The starting design was a 117-residue nanobody directed at a DUF721 domain-containing protein. Its three binding loops, the CDRs, sat across two helical stretches of the target and the loops beside them.

Target sequence: MMKKKDVARPMAKRLTKALREKRRWFGLAVSPSCTQRGDVEDLIERLAASIEPKPNLRLMDYFSAAERAECAASTPLTASVEGGLAVLRVHLKDAPSIRSQLQRGEALEKHGLESLTMSGKIRLVRERMGLPKPKQKRR

Starting nanobody: EVQLVESGGGLVQPGRSLTLSCAASGFTFRIIKRGWYRQAPGKQRELVAAILLRKPTYADSVKGRFTISRDNAKNSIYLQMNSLRPEDTALYYCAASDTFRPYFDYWGQGTQVTVSS

Here is the predicted structure of the unmutated complex.
């Protein structure tokens, strides 16, 4: 079944789209010890290095606790979060490992990061997290 | 295997300066918390300085005189000790942790600092 679906698509016509890896976006609570984007980048790289094979991770958004107080809305998912918020892009093949490592429990103490929500659409993650829309491209 | 190796200790006169170094090896991950402790003869080991991610903290007895710093490229931390006093005499240990919990998992063997006339 799956191979027929893959073979049925015209490979040459849609090759570049067919080669793109599907993605998931995780909305994260971030340790209050983090106060700048570089802190969170360091934690993400540490997490990636601890997983074999190394996952493809990218930090999309980060709002420190202070920034969040100024520009993010409170939501049921984020109401009890003391630290900052982040959005992490994860390739689909890596998502189960990331979900397992960052699920609620001791994830904040161990990794400084905890998953609050996940979606295939980054806009849904941002909405659930109460985050502002991305700024326009630089002019 | 994880190892922490201190260096830079010695005998110095009061009022002078000394820099301690601690190199870490055998880690497969970036260390998030590093620290310096000291233990004088007959006393309990005490925290001198720590750095969590990029934020340093200091014991009250050394604030303004000691500075912790880190160099991630060399996987090392440093303790710059200025205006040294006889009461700073101790065996200085470096420490590291791979969690946000309030303790350290890895320890060096220590380097002696003696401040004496």
């Amino acid at each position: 079944m799956m191979k027929k679906k893959d073979v049925a698509r015209p490979m040459a016509k849609r090759l570049t789209k067919a080669l793109r890896e599907k993605r998931r976006w995780f909305g994260l609570a971030v340790s209050p010890s983090c106060t700048q984007r570089g802190d969170v980048e360091d934690l993400i790289e540490r997490l990636a290095a601890s997983i074999e094979p190394k996952p493809n991770l990218r930090l999309m958004d980060y709002f420190s606790a202070a920034e969040r107080a100024e520009c993010a809305a409170s939501t049921p998912l984020t109401a009890s979060v003391e630290g900052g918020l982040a959005v992490l892009r994860v390739h689909l093949k890596d998502a189960p490992s990331i979900r397992s490592q960052l699920q609620r429990g001791e994830a904040l103490e161990k990794h400084g990061l905890e998953s609050l929500t996940m979606s295939g659409k980054i806009r849904l993650v941002r909405e659930r997290m109460g985050l502002p829309k991305p700024k326009q491209k630089r002019r | 295997e994880v190892q922490l190796v201190e260096s830079g200790g010695g005998l110095v006169q009061p009022g002078r300066s000394l820099t301690l170094s601690c190199a870490a090896s055998g880690f497969t991950f970036r260390i998030i918390k590093r620290g310096w402790y000291r233990q004088a003869p007959g006393k309990q080991r005490e925290l001198v300085a720590a750095i969590l991610l990029r934020k340093p903290t200091y014991a009250d007895s050394v604030k303004g005189r000691f500075t912790i710093s880190r160099d991630n490229a060399k996987n090392s931390i440093y303790l710059q000790m200025n205006s040294l006093r006889p009461e700073d005499t101790a065996l200085y240990y470096c420490a590291a942790s791979d969690t946000f919990r309030p303790y350290f998992d890895y320890w060096g063997q220590g380097t002696q600092v003696t401040v004496s006339s």

Residues are numbered sequentially along each chain, not by an antibody scheme. In CDR1, R30 formed a salt bridge with target D42, and I32 rested against target R46. In CDR2, L52 lay against target S33, L53 met target C34 and D39, and R54 paired with the target's acidic D39 and D42. In CDR3, D98 made a backbone hydrogen bond to target R46, while R101 paired with target E106 and E109. Binder F100 nestled among the target's S31, S33, L43, E109, H111 and G112, its backbone hydrogen-bonded to that of E109.

All the structures and binding effects described here were computed, and none was measured in a lab. Each step applied one or more swaps to the current lead, the best design up to that point.

## Step 1: A swap in each loop

I32->K + R54->N + F100->Y gave a large predicted loss. The variant could not be placed reliably on the target, so there were no new contacts to inspect. Lysine may have been repelled by target R46, asparagine lacked the charge that had paired with target D39 and D42, and tyrosine brought a hydroxyl into a closely surrounded site. Any of these could have contributed.

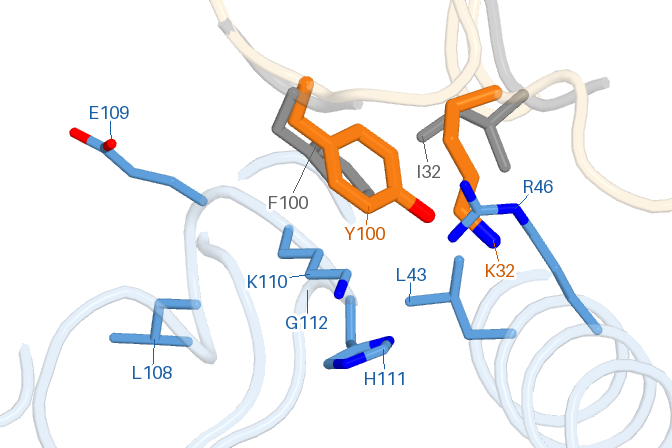
F100->Y and I32->K laid onto the earlier pose near target L43, R46 and E109, with old side chains in gray, new ones in orange and target residues in blue. These views use one predicted model apiece and draw its polar contacts as dashes; the text goes by what most predictions agree on, which may be fewer bonds.

## Step 2: Tyrosine at 54

On its own, R54->Y produced a predicted loss. Arginine had reached both D39 and D42 on the target, whereas the neutral ring could form no salt bridge, and the binding pose became uncertain. In this starting background, the arginine probably helped hold CDR2 against the acidic patch.

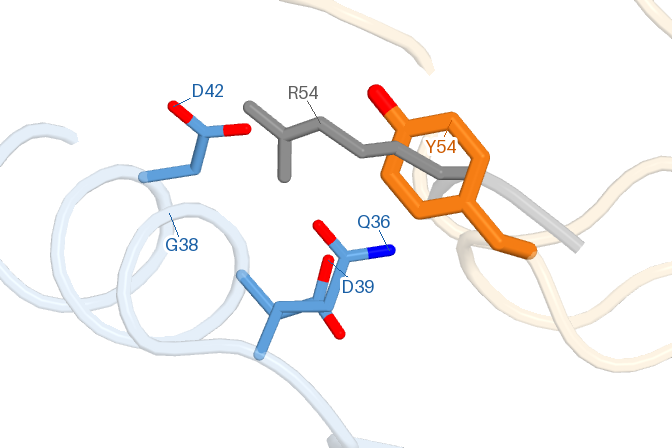
R54->Y beside target Q36, G38, D39 and D42.

## Step 3: Proline, glycine and leucine

A large predicted loss followed F29->P + R54->G + F100->L. Binder F29 had only grazed target R46, but R54 and F100 had been well engaged, and no dependable pose emerged for the variant. Besides removing two rings and a charge, the swaps could have reshaped the loops, since proline restricts a backbone and glycine loosens it.

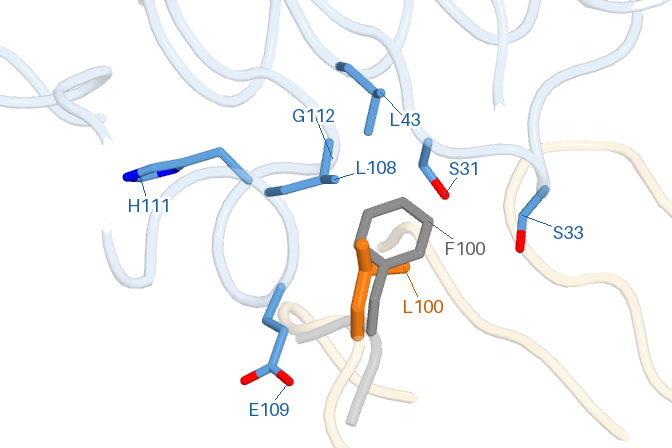
F100->L among target S31, S33, L43, E109 and H111.

## Step 4: Glycine at 101

R101->G came out as a predicted loss. The arginine had formed salt bridges with target E106 and E109 and had also lain along E109. Glycine kept only a faint contact with that residue, which suggests that this acidic edge of the site suits a long, positive side chain.

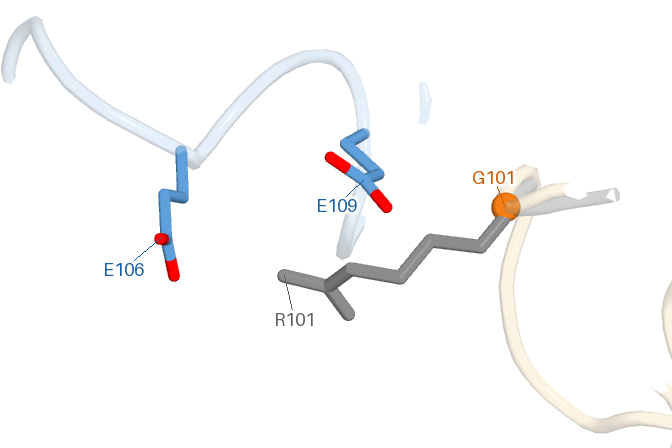
R101->G opposite target E106 and E109.

## Step 5: Serine at 54

With R54->S, the result was a predicted loss. Serine is short and uncharged, so it could not reproduce the salt bridges to target D39 and D42, and the variant found no convincing pose. Neither a small polar group nor a large ring had stood in for arginine in this background, and the starting design remained the current lead.

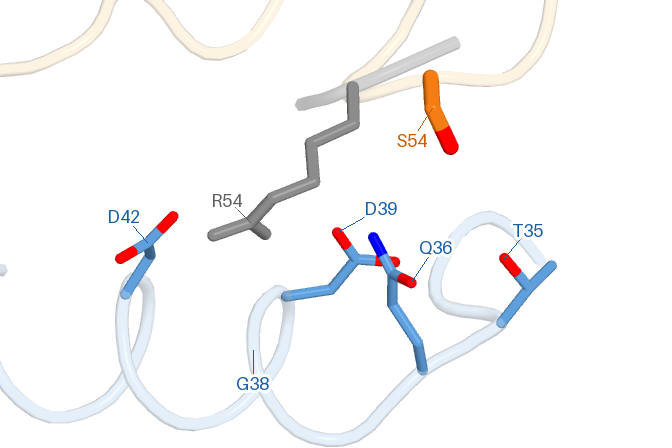
R54->S near target Q36, G38, D39 and D42.

## Step 6: Valine at 52

L52->V brought a predicted gain and became the current lead. Leucine had pressed against target S33, while the shorter valine only brushed it. Reduced contact does not by itself explain the improvement. Neighboring binder L53 now also lay against S33, so the smaller residue may have let the loop settle differently.

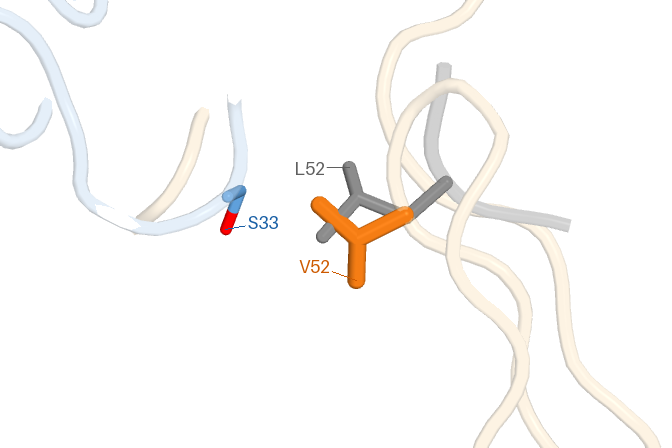
L52->V next to target S33.

## Step 7: Glutamine, methionine and tryptophan

Together, I32->Q + L53->M + F100->W led to a large predicted loss. All three positions had supplied nonpolar contact: I32 with target R46, L53 with target S33, C34 and D39, and F100 with the pocket around target L43. Tryptophan may have been too bulky or glutamine too polar, but without a trustworthy pose or separate swaps, the cause stayed open.

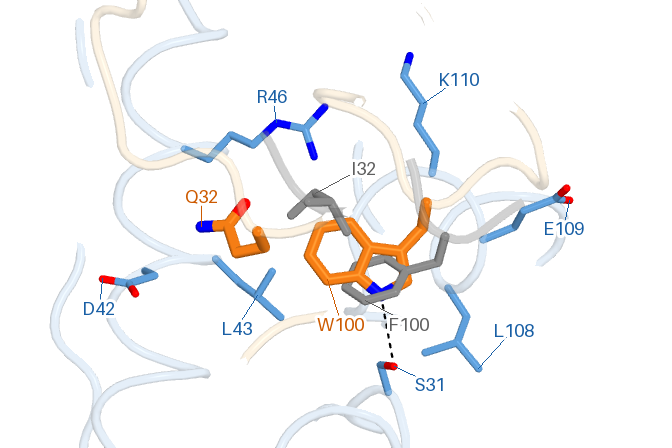
F100->W and I32->Q with target S31, D42, L43, R46 and E109.

## Step 8: Leucine at 100

F100->L alone registered a predicted loss. Leucine preserved the backbone hydrogen bond with target E109 but gave up the ring's broad contact with the pocket. Elsewhere, binder I32 and L53 gained contact with target L43, and binder R54 hydrogen-bonded to the backbone of target G38. In this setting, those additions apparently did not make up for the emptier pocket.

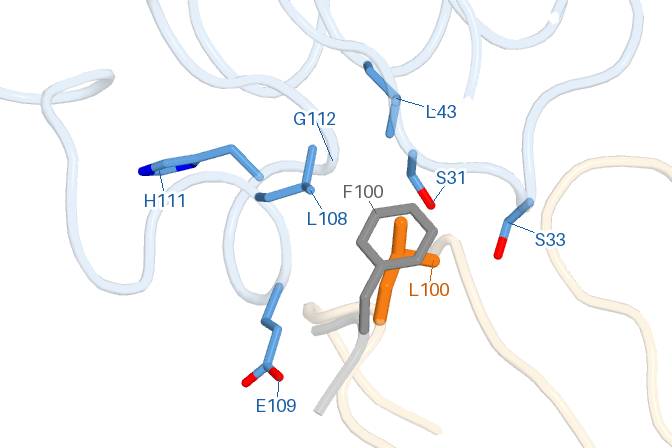
F100->L in the site lined by target S31, S33, L43, E109, H111 and G112.

## Step 9: Asparagine at 54

R54->N yielded a predicted gain and joined V52 in the current lead. The salt bridges from position 54 disappeared, leaving asparagine at the fringe of target D39. However, binder R30 picked up a salt bridge to D39, binder D98 formed one with target R46, and binder R101 added a backbone-to-backbone hydrogen bond with target E109.

The benefit plausibly came from this rearrangement, with R30 now serving both acids. Tyrosine and serine had been tried alongside L52, so their different fate could reflect either the side chain or the background.

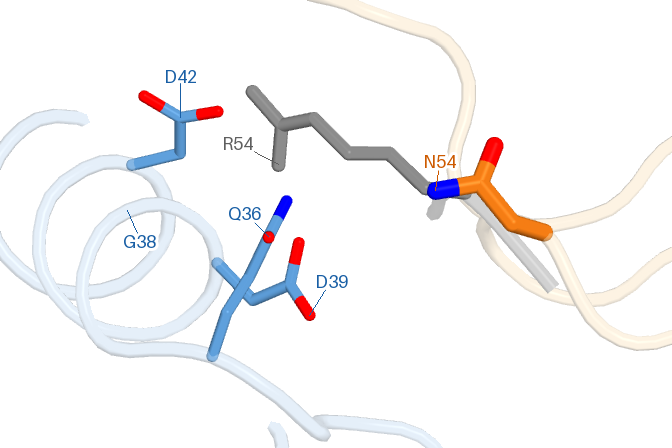
R54->N facing target Q36, G38, D39 and D42.

## Step 10: A charge reversal and two tryptophans

For R30->E + I32->W + D98->W, the predicted loss was large. Binder R30 had paired with target D39 and D42, where a glutamate would be expected to meet repulsion. The tryptophans replaced a compact contact and a salt bridge at target R46 with considerable bulk. No reliable pose remained to help distinguish these explanations.

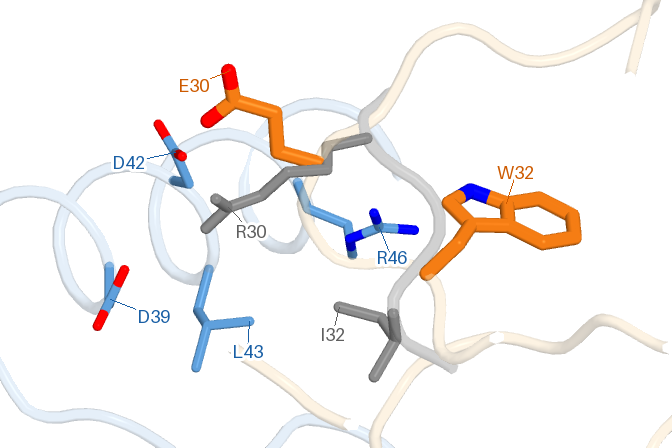
R30->E and I32->W overlaid on the earlier pose, with target D39, D42, L43 and R46.

## Step 11: Valine at 99

T99->V caused a large predicted loss. Threonine had rested on target K110, while valine made only glancing contact with K110 and the adjacent E109. The two side chains are similar in size, with a methyl taking the place of a hydroxyl. That hydroxyl may have supported the shape of CDR3 or suited its charged surroundings, though the contacts alone do not account for so large an effect.

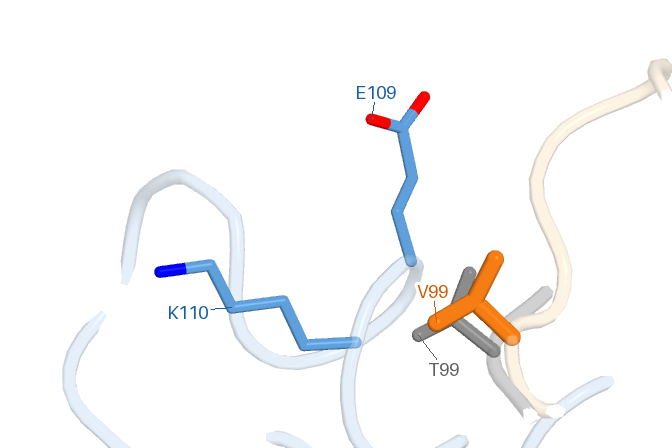
T99->V alongside target E109 and K110.

## Step 12: Two leucines and an arginine

I32->L + N54->R + F100->L delivered a predicted gain, and all three swaps passed into the current lead. Binder L32 reached target L43 as well as R46. The restored R54 paired with target D42, lay against target G38 and hydrogen-bonded to its backbone. Binder L100 kept the contact with target S33 and the backbone bond to target E109, but covered less of the pocket than phenylalanine had. Meanwhile, binder F29 shifted from target A49 to S50, K110 and H111, and binder R30 lost its salt bridges.

This sequence differed from the step 8 variant only in having leucine instead of isoleucine at 32. That comparison favors L32 when R54 and L100 are present, perhaps because its different branching let CDR1 sit better against the helix.

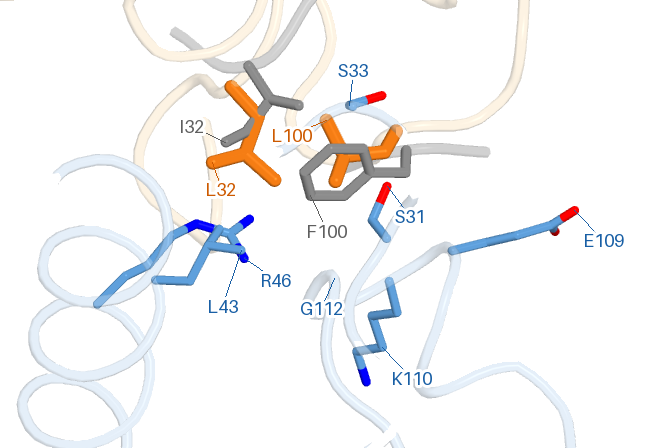
F100->L and I32->L with target S33, L43, R46, E109 and K110.

## Step 13: Two serines and a leucine

The outcome of F29->S + V52->L + R101->S was a large predicted loss. The ring of F29 had spanned target R46, S50, K110 and H111, and R101 had paired with target E106 and E109. Serine was unlikely to fill either role, and the variant had no well-defined pose. Steps 4 and 6 gave reason to suspect the swaps at 101 and 52, so the loss cannot be assigned to position 29 alone.

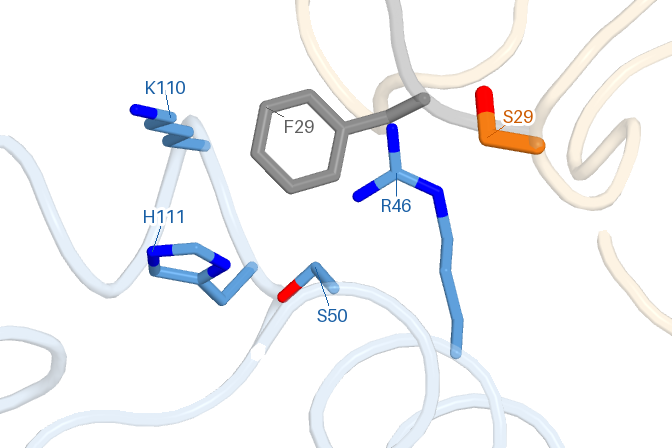
F29->S near target R46, S50, K110 and H111.

## Step 14: Serine, threonine and glutamate

R30->S + V52->T + D98->E resulted in a predicted loss. Locally, little changed: S30 and E98 kept their backbone hydrogen bonds to target R46, S30 still leaned on it, and T52 skimmed target S33 as valine had. Farther away, binder R54 gained a salt bridge with target D39, while binder F29 slipped off target K110 and H111. The lost aromatic contact may have outweighed the added charge pair.

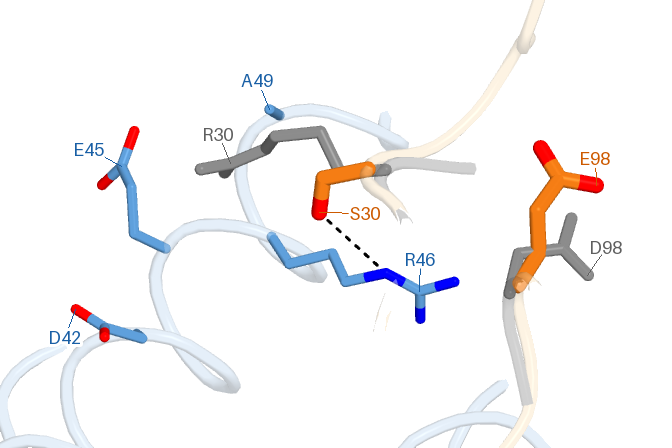
R30->S and D98->E around target D42, E45, R46 and A49.

## Step 15: Glutamate, lysine and tyrosine

F29->E + R54->K + L100->Y showed a large predicted loss. Glutamate put a charge where a ring had lain between the target's R46 and H111. Lysine kept the positive charge near target D42 but may not have matched arginine's bonding to target G38, and tyrosine added bulk and polarity near target S33. The variant's placement was too uncertain to check these ideas.

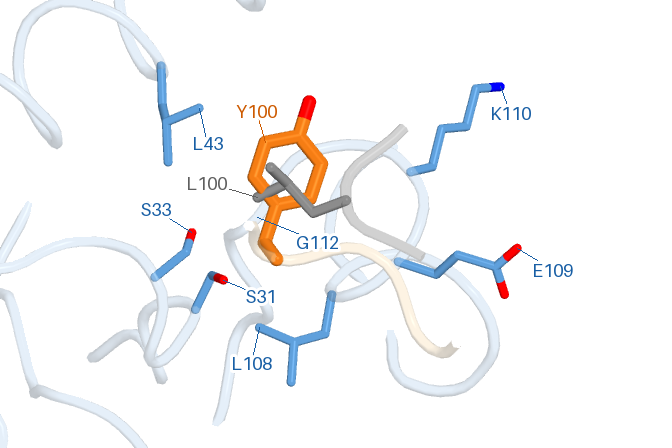
L100->Y among target S31, S33, L43, E109 and G112.

## The best design

The lead from step 12 ranked highest overall, a large predicted gain over the start, and its interface was modelled with confidence. Its net changes were I32->L + L52->V + F100->L.

Final nanobody: EVQLVESGGGLVQPGRSLTLSCAASGFTFRILKRGWYRQAPGKQRELVAAIVLRKPTYADSVKGRFTISRDNAKNSIYLQMNSLRPEDTALYYCAASDTLRPYFDYWGQGTQVTVSS

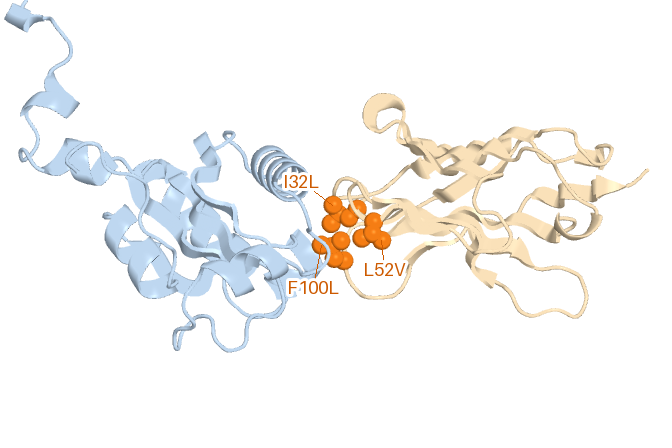
The final complex, with the target in pale blue, the binder in pale orange and the changed side chains L32, V52 and L100 as orange spheres.

## What this target wants

The predictions favor a binder with medium-sized nonpolar side chains at the center and positive charges toward the acidic edges. In the best design, binder leucines at 32, 53 and 100 covered the surface around target S33, L43 and R46, while F29 laid a ring across both helical stretches. Valine was preferred to leucine at 52. The choice at 100 depended on its company: phenylalanine beat leucine alongside I32, yet leucine served well alongside L32.

At the edges, the predictions favor binder R101 against target E106 and E109, and an arginine within reach of target D39 or D42, supplied from position 54 or 30. They also favor threonine at binder position 99, against target K110. Backbone hydrogen bonds from binder 30 and 98 to target R46, and from binder 100 to target E109, completed the interface.

The clearest swaps to avoid are valine at 99 and glycine at 101, along with serine or tyrosine at 54 in the starting background. Tyrosine or tryptophan at 100, polar or very bulky residues at 32, and replacements for F29 appeared only in combinations with large predicted losses, so they deserve caution, although their individual effects are unknown.